# Designing a minibinder for a (2Fe-2S)-binding protein

The target is a (2Fe-2S)-binding protein from Halobacteria.

Target sequence: MNRSIGGGAAGAIPAGEAEGELAEGEEDEADEGFDPDAIAEDEVEYYEIEFEKEGETIEVANNETVLDAGEDEGWDLPYACRQGQCVSCAGQIQGGNALDYVRHSNNEALFDDDMEDGYCLTCVAYPTDGFTIETGEQP

Starting binder: RLAYYFEKAGYRVLHAMEGENFASLIYPGNNFVNIRFKKDKVEFKISSLKTKDIVLEYVRERLISRGYKGYKDIEYYKKGRKYIIRLKIQ

Predicted starting complex, target first:
């Protein structure tokens, strides 16, 4: 892989202490871009999700966000953008890497190791298995 | 606070949140800044490269307040509609 200094695409960007280089092939695109509307009607599945702080287990469809499902129960769950752009809606899934349990339709806020620690963005997270989640947890 | 850096630069901050190891901010136009402080590095995602120096100033001050000298070895790249910046803590 060849790297280039970002003068052309990114413009001149002075860094007082060090110089940066552009790198390619380091992004993880598997954790964002899920399209819930692409799920066929006969592929809609429901998973039991335990909301530990709220004290209830509810069924959530694989084309429904964790946040929307909790709000349908009447809970005052945290959020700000609803678009995967911030960590206000973040929650922590118990039991390992969040990507074993959810897919995100967008993720501008969490890094790979955050998700390895169980963090997901509930406003854009769709379940792929059952799990227990602590809402209102940021990395 | 990250919000103060952005407001001083003329940005209207819609929402901001900070914790021990993160800072998160959104501003109009579907724009964002998300920062994660890790054991030996800082990473951030920004929607506009125009804000890179503002974020670097904030990061430097926060690292200094924690007893570090600053940062080095800045790397960055574009991924779709965002820029990802990584630096080593010194």
């Amino acid at each position: 892989m060849n790297r280039s200094i970002g003068g052309g695409a990114a413009g001149a960007i002075p860094a007082g202490e060090a110089e940066g280089e552009l790198a390619e092939g380091e992004e993880d695109e598997a954790d964002e871009g899920f399209d819930p509307d692409a799920i066929a009607e006969d592929e809609v599945e429901y998973y039991e999700i335990e909301f530990e702080k709220e004290g209830e287990t509810i069924e959530v469809a694989n084309n429904e966000t964790v946040l929307d499902a909790g709000e349908d129960e009447g809970w005052d769950l945290p959020y700000a953008c609803r678009q995967g752009q911030c960590v206000s809606c973040a929650g922590q899934i118990q039991g390992g890497n969040a990507l074993d349990y959810v897919r995100h339709s967008n993720n501008e806020a969490l890094f790979d190791d955050d998700m390895e620690d169980g963090y997901c963005l509930t406003c854009v997270a769709y379940p792929t298995d059952g799990f227990t989640i602590e809402t209102g947890e940021q990395p | 606070r990250l919000a103060y850096y952005f407001e001083k630069a003329g940005y209207r901050v819609l929402h901001a949140m900070e914790g021990e190891n993160f800072a998160s901010l959104i501003y109009p136009g579907n724009n964002f800044v998300n920062i994660r402080f890790k054991k030996d590095k800082v990473e951030f995602k920004i929607s506009s490269l125009k804000t890179k120096d503002i974020v670097l100033e904030y990061v430097r001050e926060r690292l200094i307040s924690r007893g570090y000298k600053g940062y080095k070895d800045i790397e960055y790249y574009k991924k779709g509609r965002k820029y990802i910046i990584r630096l080593k803590i010194q």

All structures here are computed, and every verdict on binding reflects a predicted score for the interface, not a measurement.

## The binder's sheet and the target's acidic loop

How does the starting binder fare with His15 to Val, Glu43 to Leu, Phe44 to Glu and Lys72 to Trp?

Result: The mutant scores far below the start and has no reliable pose. His15 originally hydrogen-bonds to target Ser88, Glu43 and Phe44 meet target Phe111, and Lys72 makes no lasting contact. No single replacement can be blamed.

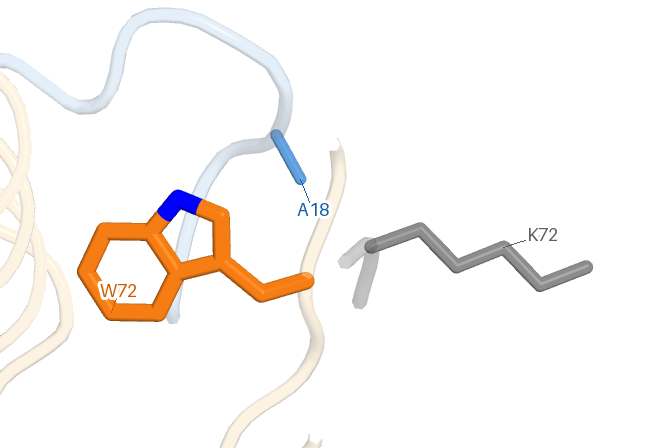
Lys72 to Trp near target Ala18, overlaid on the earlier pose, with the old side chain gray, the new orange and the target blue. Dashes in these pictures mark polar contacts in a single prediction; the text goes by what most predictions agree on, which may be fewer bonds.

What does binder Ile84 to Val do?

Result: Predicted binding is essentially unchanged, so the start remains the working design. Ile84 has no steady partner, and the smaller Val only grazes target Phe111. Binder Lys79 loses its bonds to target Asp28 and Glu32 at no evident cost.

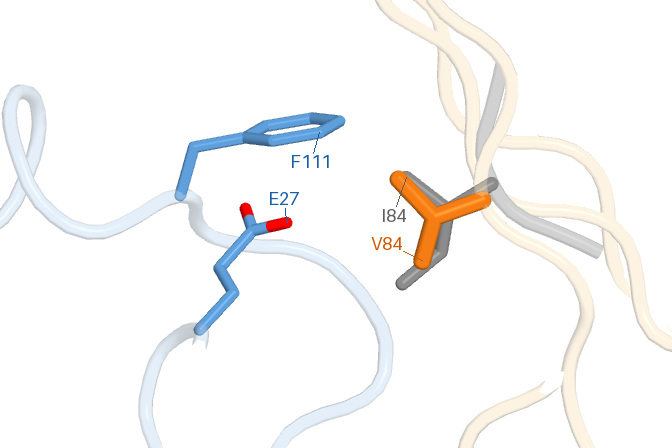
Ile84 to Val, with target Glu27 and Phe111.

What about binder Lys72 to Gln alone?

Result: It is predicted to be tolerated, but is not kept. Although the pose shifts, neither side chain holds on to the target, suggesting that this charge matters little.

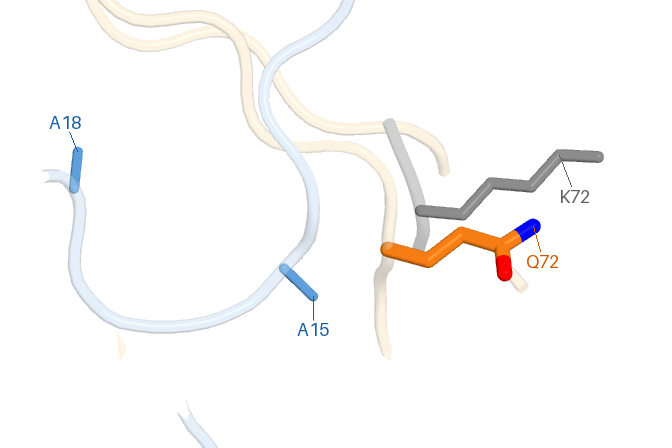
Lys72 to Gln, with target Ala15 and Ala18.

How does binder Glu75 to Tyr compare?

Result: The mutant is superior by the score and becomes the working design. On strand 6, Glu75 merely brushes target Gly20, whereas Tyr hydrogen-bonds to target Glu26. Trading a negative charge for a neutral hydrogen-bond donor plausibly suits this acidic loop.

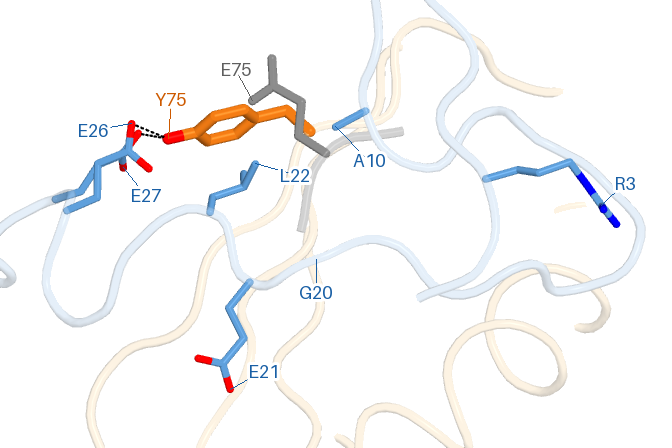
Glu75 to Tyr, with target Gly20, Glu26 and Glu27.

With Tyr75 in place, what follows from binder Arg86 to Tyr?

Result: This replacement is predicted to impair binding and is dropped. Arg86, on strand 7, forms a salt bridge with target Glu27, while Tyr finds no steady partner. The pose moves, and binder Tyr77 also leaves Glu27. The positive charge probably helps secure the loop.

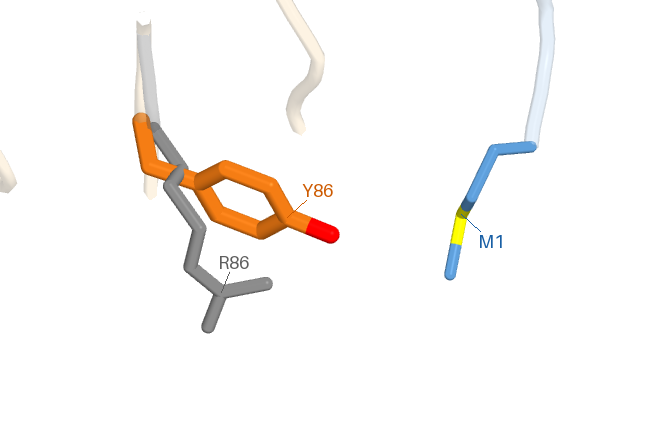
Arg86 to Tyr near target Met1, with the old binder overlaid on the new pose.

What happens when the binder takes Phe44 to Leu, Lys45 to Arg, Lys52 to Arg and Tyr77 to Gln?

Result: By the model, the mutant is much less likely to bind than the working design. Tyr77 lies against target Glu26 and Glu27, but Gln only skims Glu24. Arg45 moves its salt bridge from target Glu29 to Glu27 in a shifted pose, while Leu44 and Arg52 touch only lightly. Losing the ring at 77 may matter, though it is not tested alone.

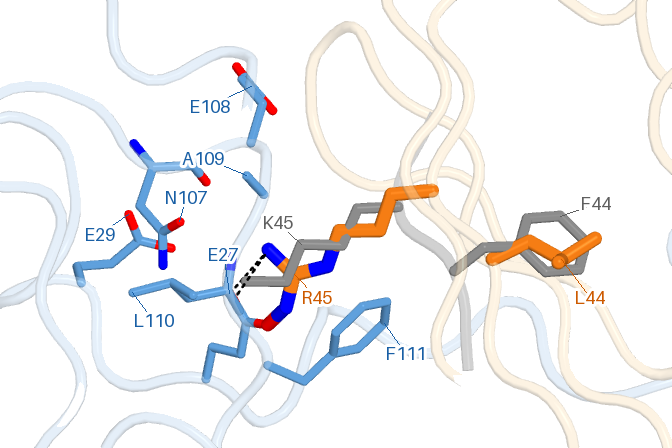
Lys45 to Arg and Phe44 to Leu, with target Glu27, Glu29, Leu110 and Phe111.

How do binder Ser24 to Phe, Asn31 to Gln, Tyr76 to His and Lys79 to Asn fare together?

Result: They are predicted to be severely damaging, and no dependable pose emerges. Phe cannot make Ser24's hydrogen bond to the target Val87 backbone, and Asn lacks the charge that pairs Lys79 with target Glu29. Either loss could contribute, as could the changes at lightly touching Asn31 and Tyr76.

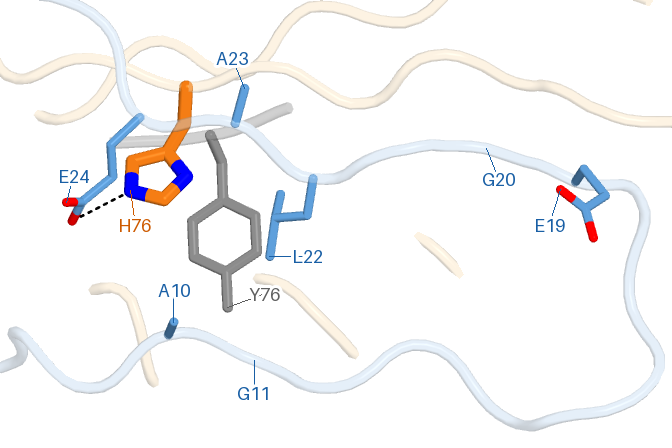
Tyr76 to His, with target Glu19, Leu22 and Ala23.

## Around target Val87 and the C-terminus

What is the effect of binder Met17 to Asn?

Result: The mutant scores far below the working design. Met17, on strand 1, rests against target Ser88 and Gln138, and the shorter, polar Asn keeps neither contact. The pose shifts, and binder His15 and Ser24 lose their hydrogen bonds, so Met may help seat the neighboring strands.

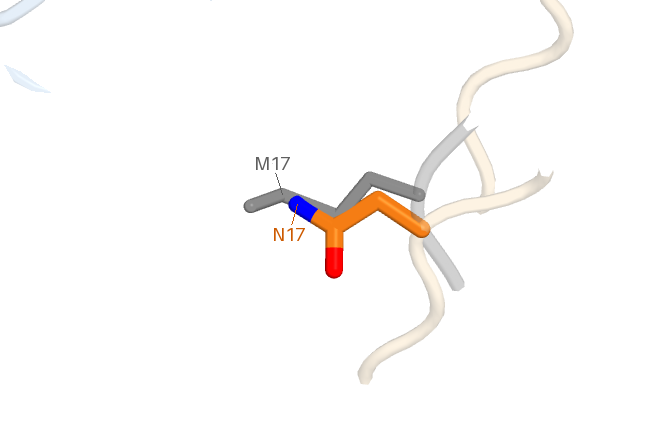
Met17 to Asn, with the old binder overlaid on the new pose and no target residue close enough to draw.

What comes of binder Asn21 to His, Lys38 to Glu, Ile74 to Phe and Ile84 to Leu?

Result: The combination is inferior by the score. Phe74 and Leu84 gain packing on target Ile13 and Phe111 respectively, and His21, like Asn, grazes target Pro139. However, Lys38's salt bridge with target Asp113 gives way to two neighboring negative charges. Repulsion is a plausible cause, but it is not isolated.

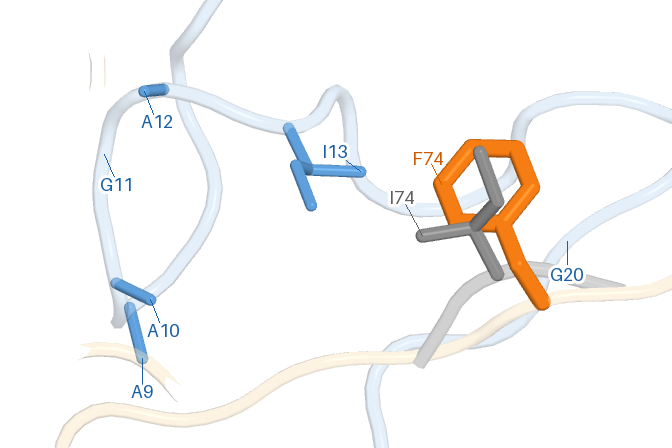
Ile74 to Phe, with target Ala12, Ile13 and Gly20.

How does the design respond to binder Phe22 to Arg?

Result: Predicted binding is greatly impaired. Phe22, on strand 2, covers target Val87 and Gln138. Arg still reaches Val87 and adds a salt bridge with target Asp114, but the pose changes and binder Ser24 loses its bond to the Val87 backbone. This spot appears to prefer a nonpolar side chain.

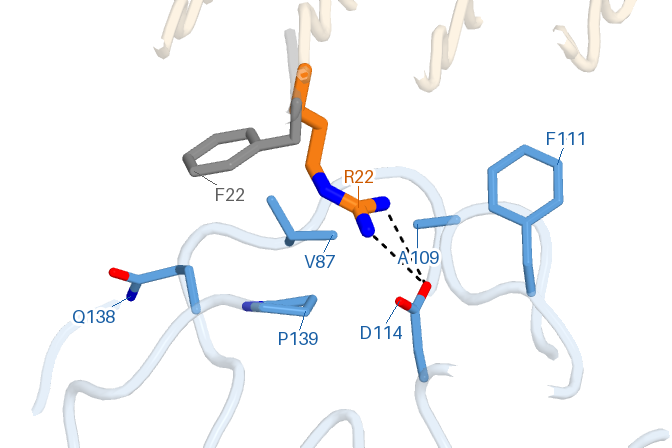
Phe22 to Arg, with target Val87, Asp114, Gln138 and Pro139.

And binder Asn21 to Met, next door?

Result: The model makes this mutant far less likely to bind and gives it no convincing pose. Asn21 sits in a loop and only just reaches target Pro139, so its contacts do not explain the drop.

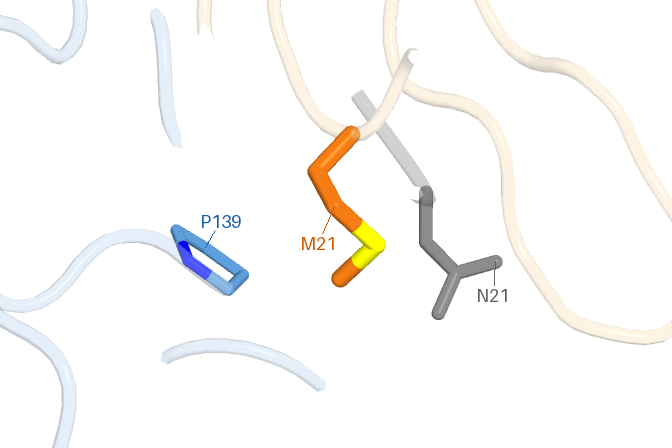
Asn21 to Met near target Pro139, overlaid on the earlier pose.

Where does binder Met17 to Gln land?

Result: It scores below the working design, though less drastically than Asn. Gln is close to Met in length and hydrogen-bonds to target Ser88 and Gln138. Those bonds apparently do not make up for Met's nonpolar packing.

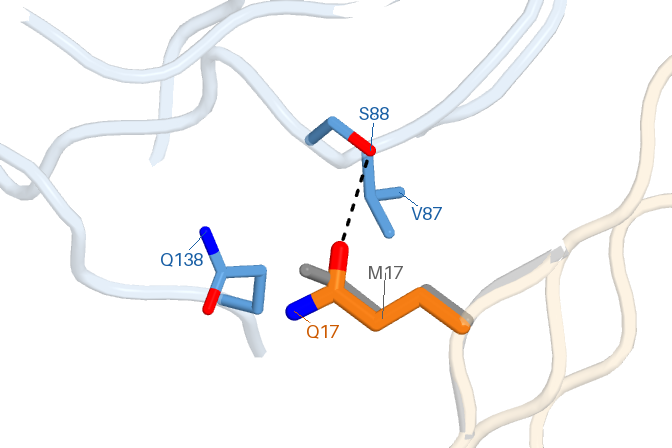
Met17 to Gln, with target Val87, Ser88 and Gln138.

## The margins of the interface

What do binder Leu2 to Ile, Asn30 to Asp, Ser48 to Asn and Ile85 to Phe do together?

Result: The set is predicted to be advantageous, and all four join Tyr75 in the working design. Positions 2 and 48 stay clear of the target, Asp30 brushes target Gln83 and Gln85 as Asn does, and Phe85 newly grazes target Leu22. Elsewhere, binder Tyr75 gains packing on target Ala23, and binder Tyr76 forms a backbone hydrogen bond with it. The benefit may therefore be indirect, and no one replacement earns the credit.

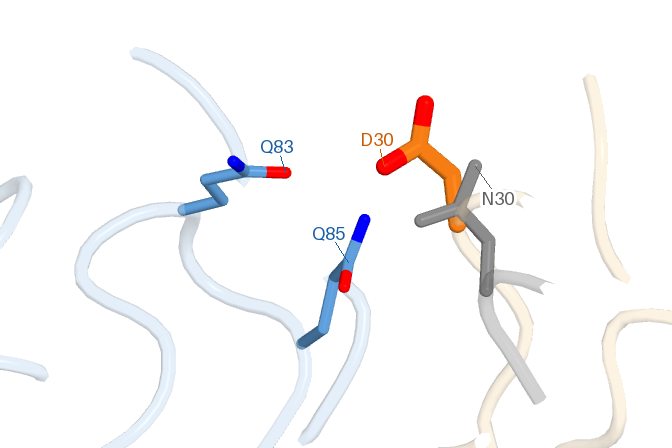
Asn30 to Asp, with target Gln83 and Gln85.

On this background, how do binder Lys38 to His, Asp53 to Met, Tyr71 to Leu and Ile74 to Leu perform?

Result: The mutant is inferior by the score. His38 loses the salt bridge with target Asp113, and Leu74 lacks Ile74's backbone bond to target Ala23. As the pose shifts, Leu71 trades target Ala18 for Ile13, while position 53 remains marginal. Either lost bond might contribute.

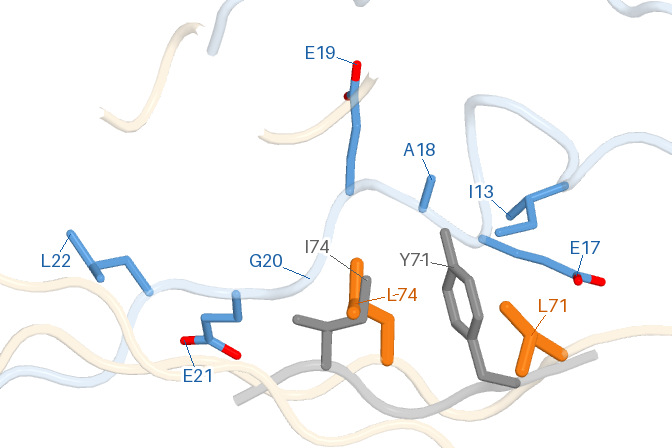
Ile74 to Leu and Tyr71 to Leu, with target Ile13, Ala18 and Leu22.

What about binder Met17 to Val, Tyr71 to Arg, Lys82 to His and Arg86 to Leu?

Result: Together they are predicted to be very damaging. Val17 gives up packing on target Gln138, and Arg71 leaves target Ala18. His82 hydrogen-bonds to target Glu108 but loses Lys82's salt bridges to it and Glu29, while Leu86 loses the bridge to target Glu27. This fits the single replacements at 17 and 86, although the blame cannot be divided.

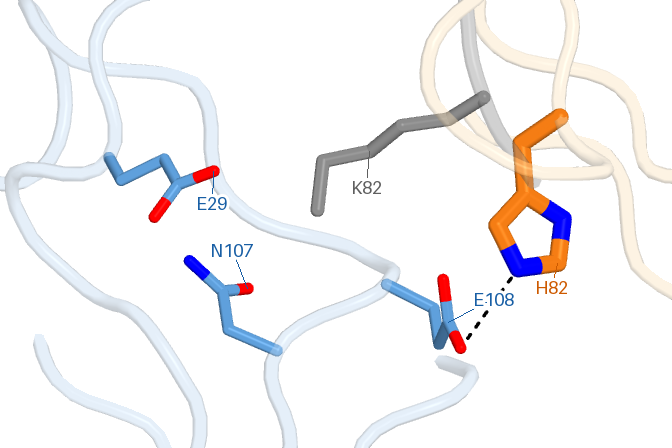
Lys82 to His, with target Glu29, Asn107 and Glu108.

How does binder Phe22 to Leu compare?

Result: It scores level with the working design and is not adopted. Leu keeps contact with target Gln138 and exchanges Val87 for Pro139. Taken with the Arg mutant, this suggests that nonpolar character matters more here than an aromatic ring.

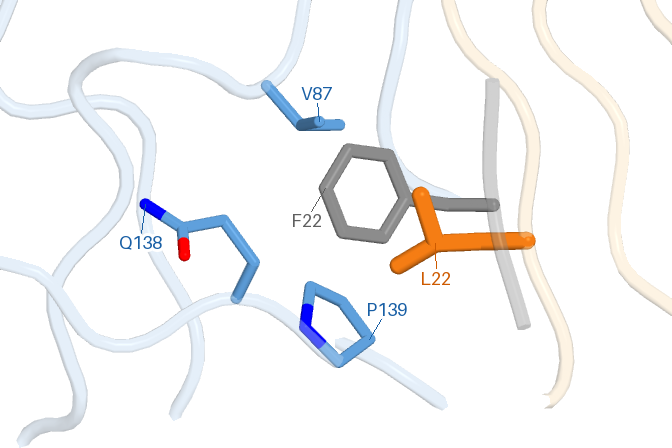
Phe22 to Leu, with target Val87, Gln138 and Pro139.

What does binder Ile64 to Lys do?

Result: It is predicted to be tolerated, and the working design stays as it is. Neither residue at this helix 2 position engages the target, so the added charge presumably has no partner.

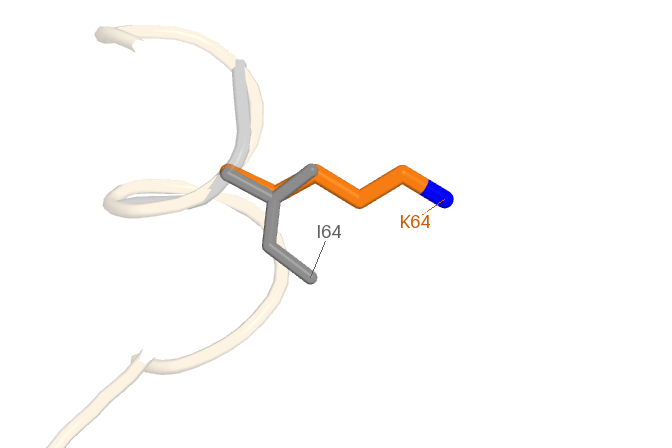
Ile64 to Lys, with the old binder overlaid on the new pose and no target residue within drawing range.

## What this target wants

The best design carries Leu2 to Ile, Asn30 to Asp, Ser48 to Asn, Glu75 to Tyr and Ile85 to Phe. It scores far above the start, with a confidently predicted interface.

Final binder: RIAYYFEKAGYRVLHAMEGENFASLIYPGDNFVNIRFKKDKVEFKISNLKTKDIVLEYVRERLISRGYKGYKDIYYYKKGRKYIFRLKIQ

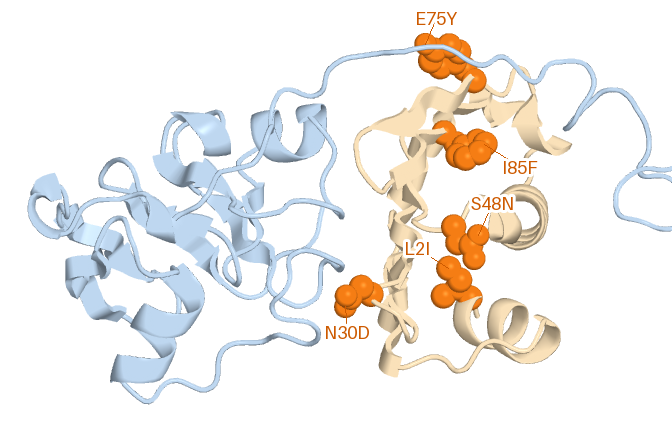
The final complex, with the target pale blue, the binder pale orange and side chains that differ from the start as orange spheres.

Near target Val87 and Gln138, the predictions favor nonpolar packing from binder Met17 and from Phe or Leu at 22. Binder His15, Ser24 and Asn34 supply hydrogen bonds nearby, and Ile26 and Phe32 lie against target Gln85, though none of these is tested alone.

Along the target's acidic loop, the predictions favor Tyr over Glu at binder position 75, within a stretch from Ile74 to Tyr77 that combines packing with backbone hydrogen bonds. They also favor Arg86 opposite target Glu27. Binder Lys45, Lys79, Arg81 and Lys82 pair with other target carboxylates, as do Arg36 and Lys38 at target Asp114 and Asp113, but their individual worth is less certain.

The predictions argue against polar residues at binder position 17, Arg at 22, Met at 21 and removing the charge at 86. A new salt bridge or hydrogen bond need not improve predicted binding when it displaces good packing.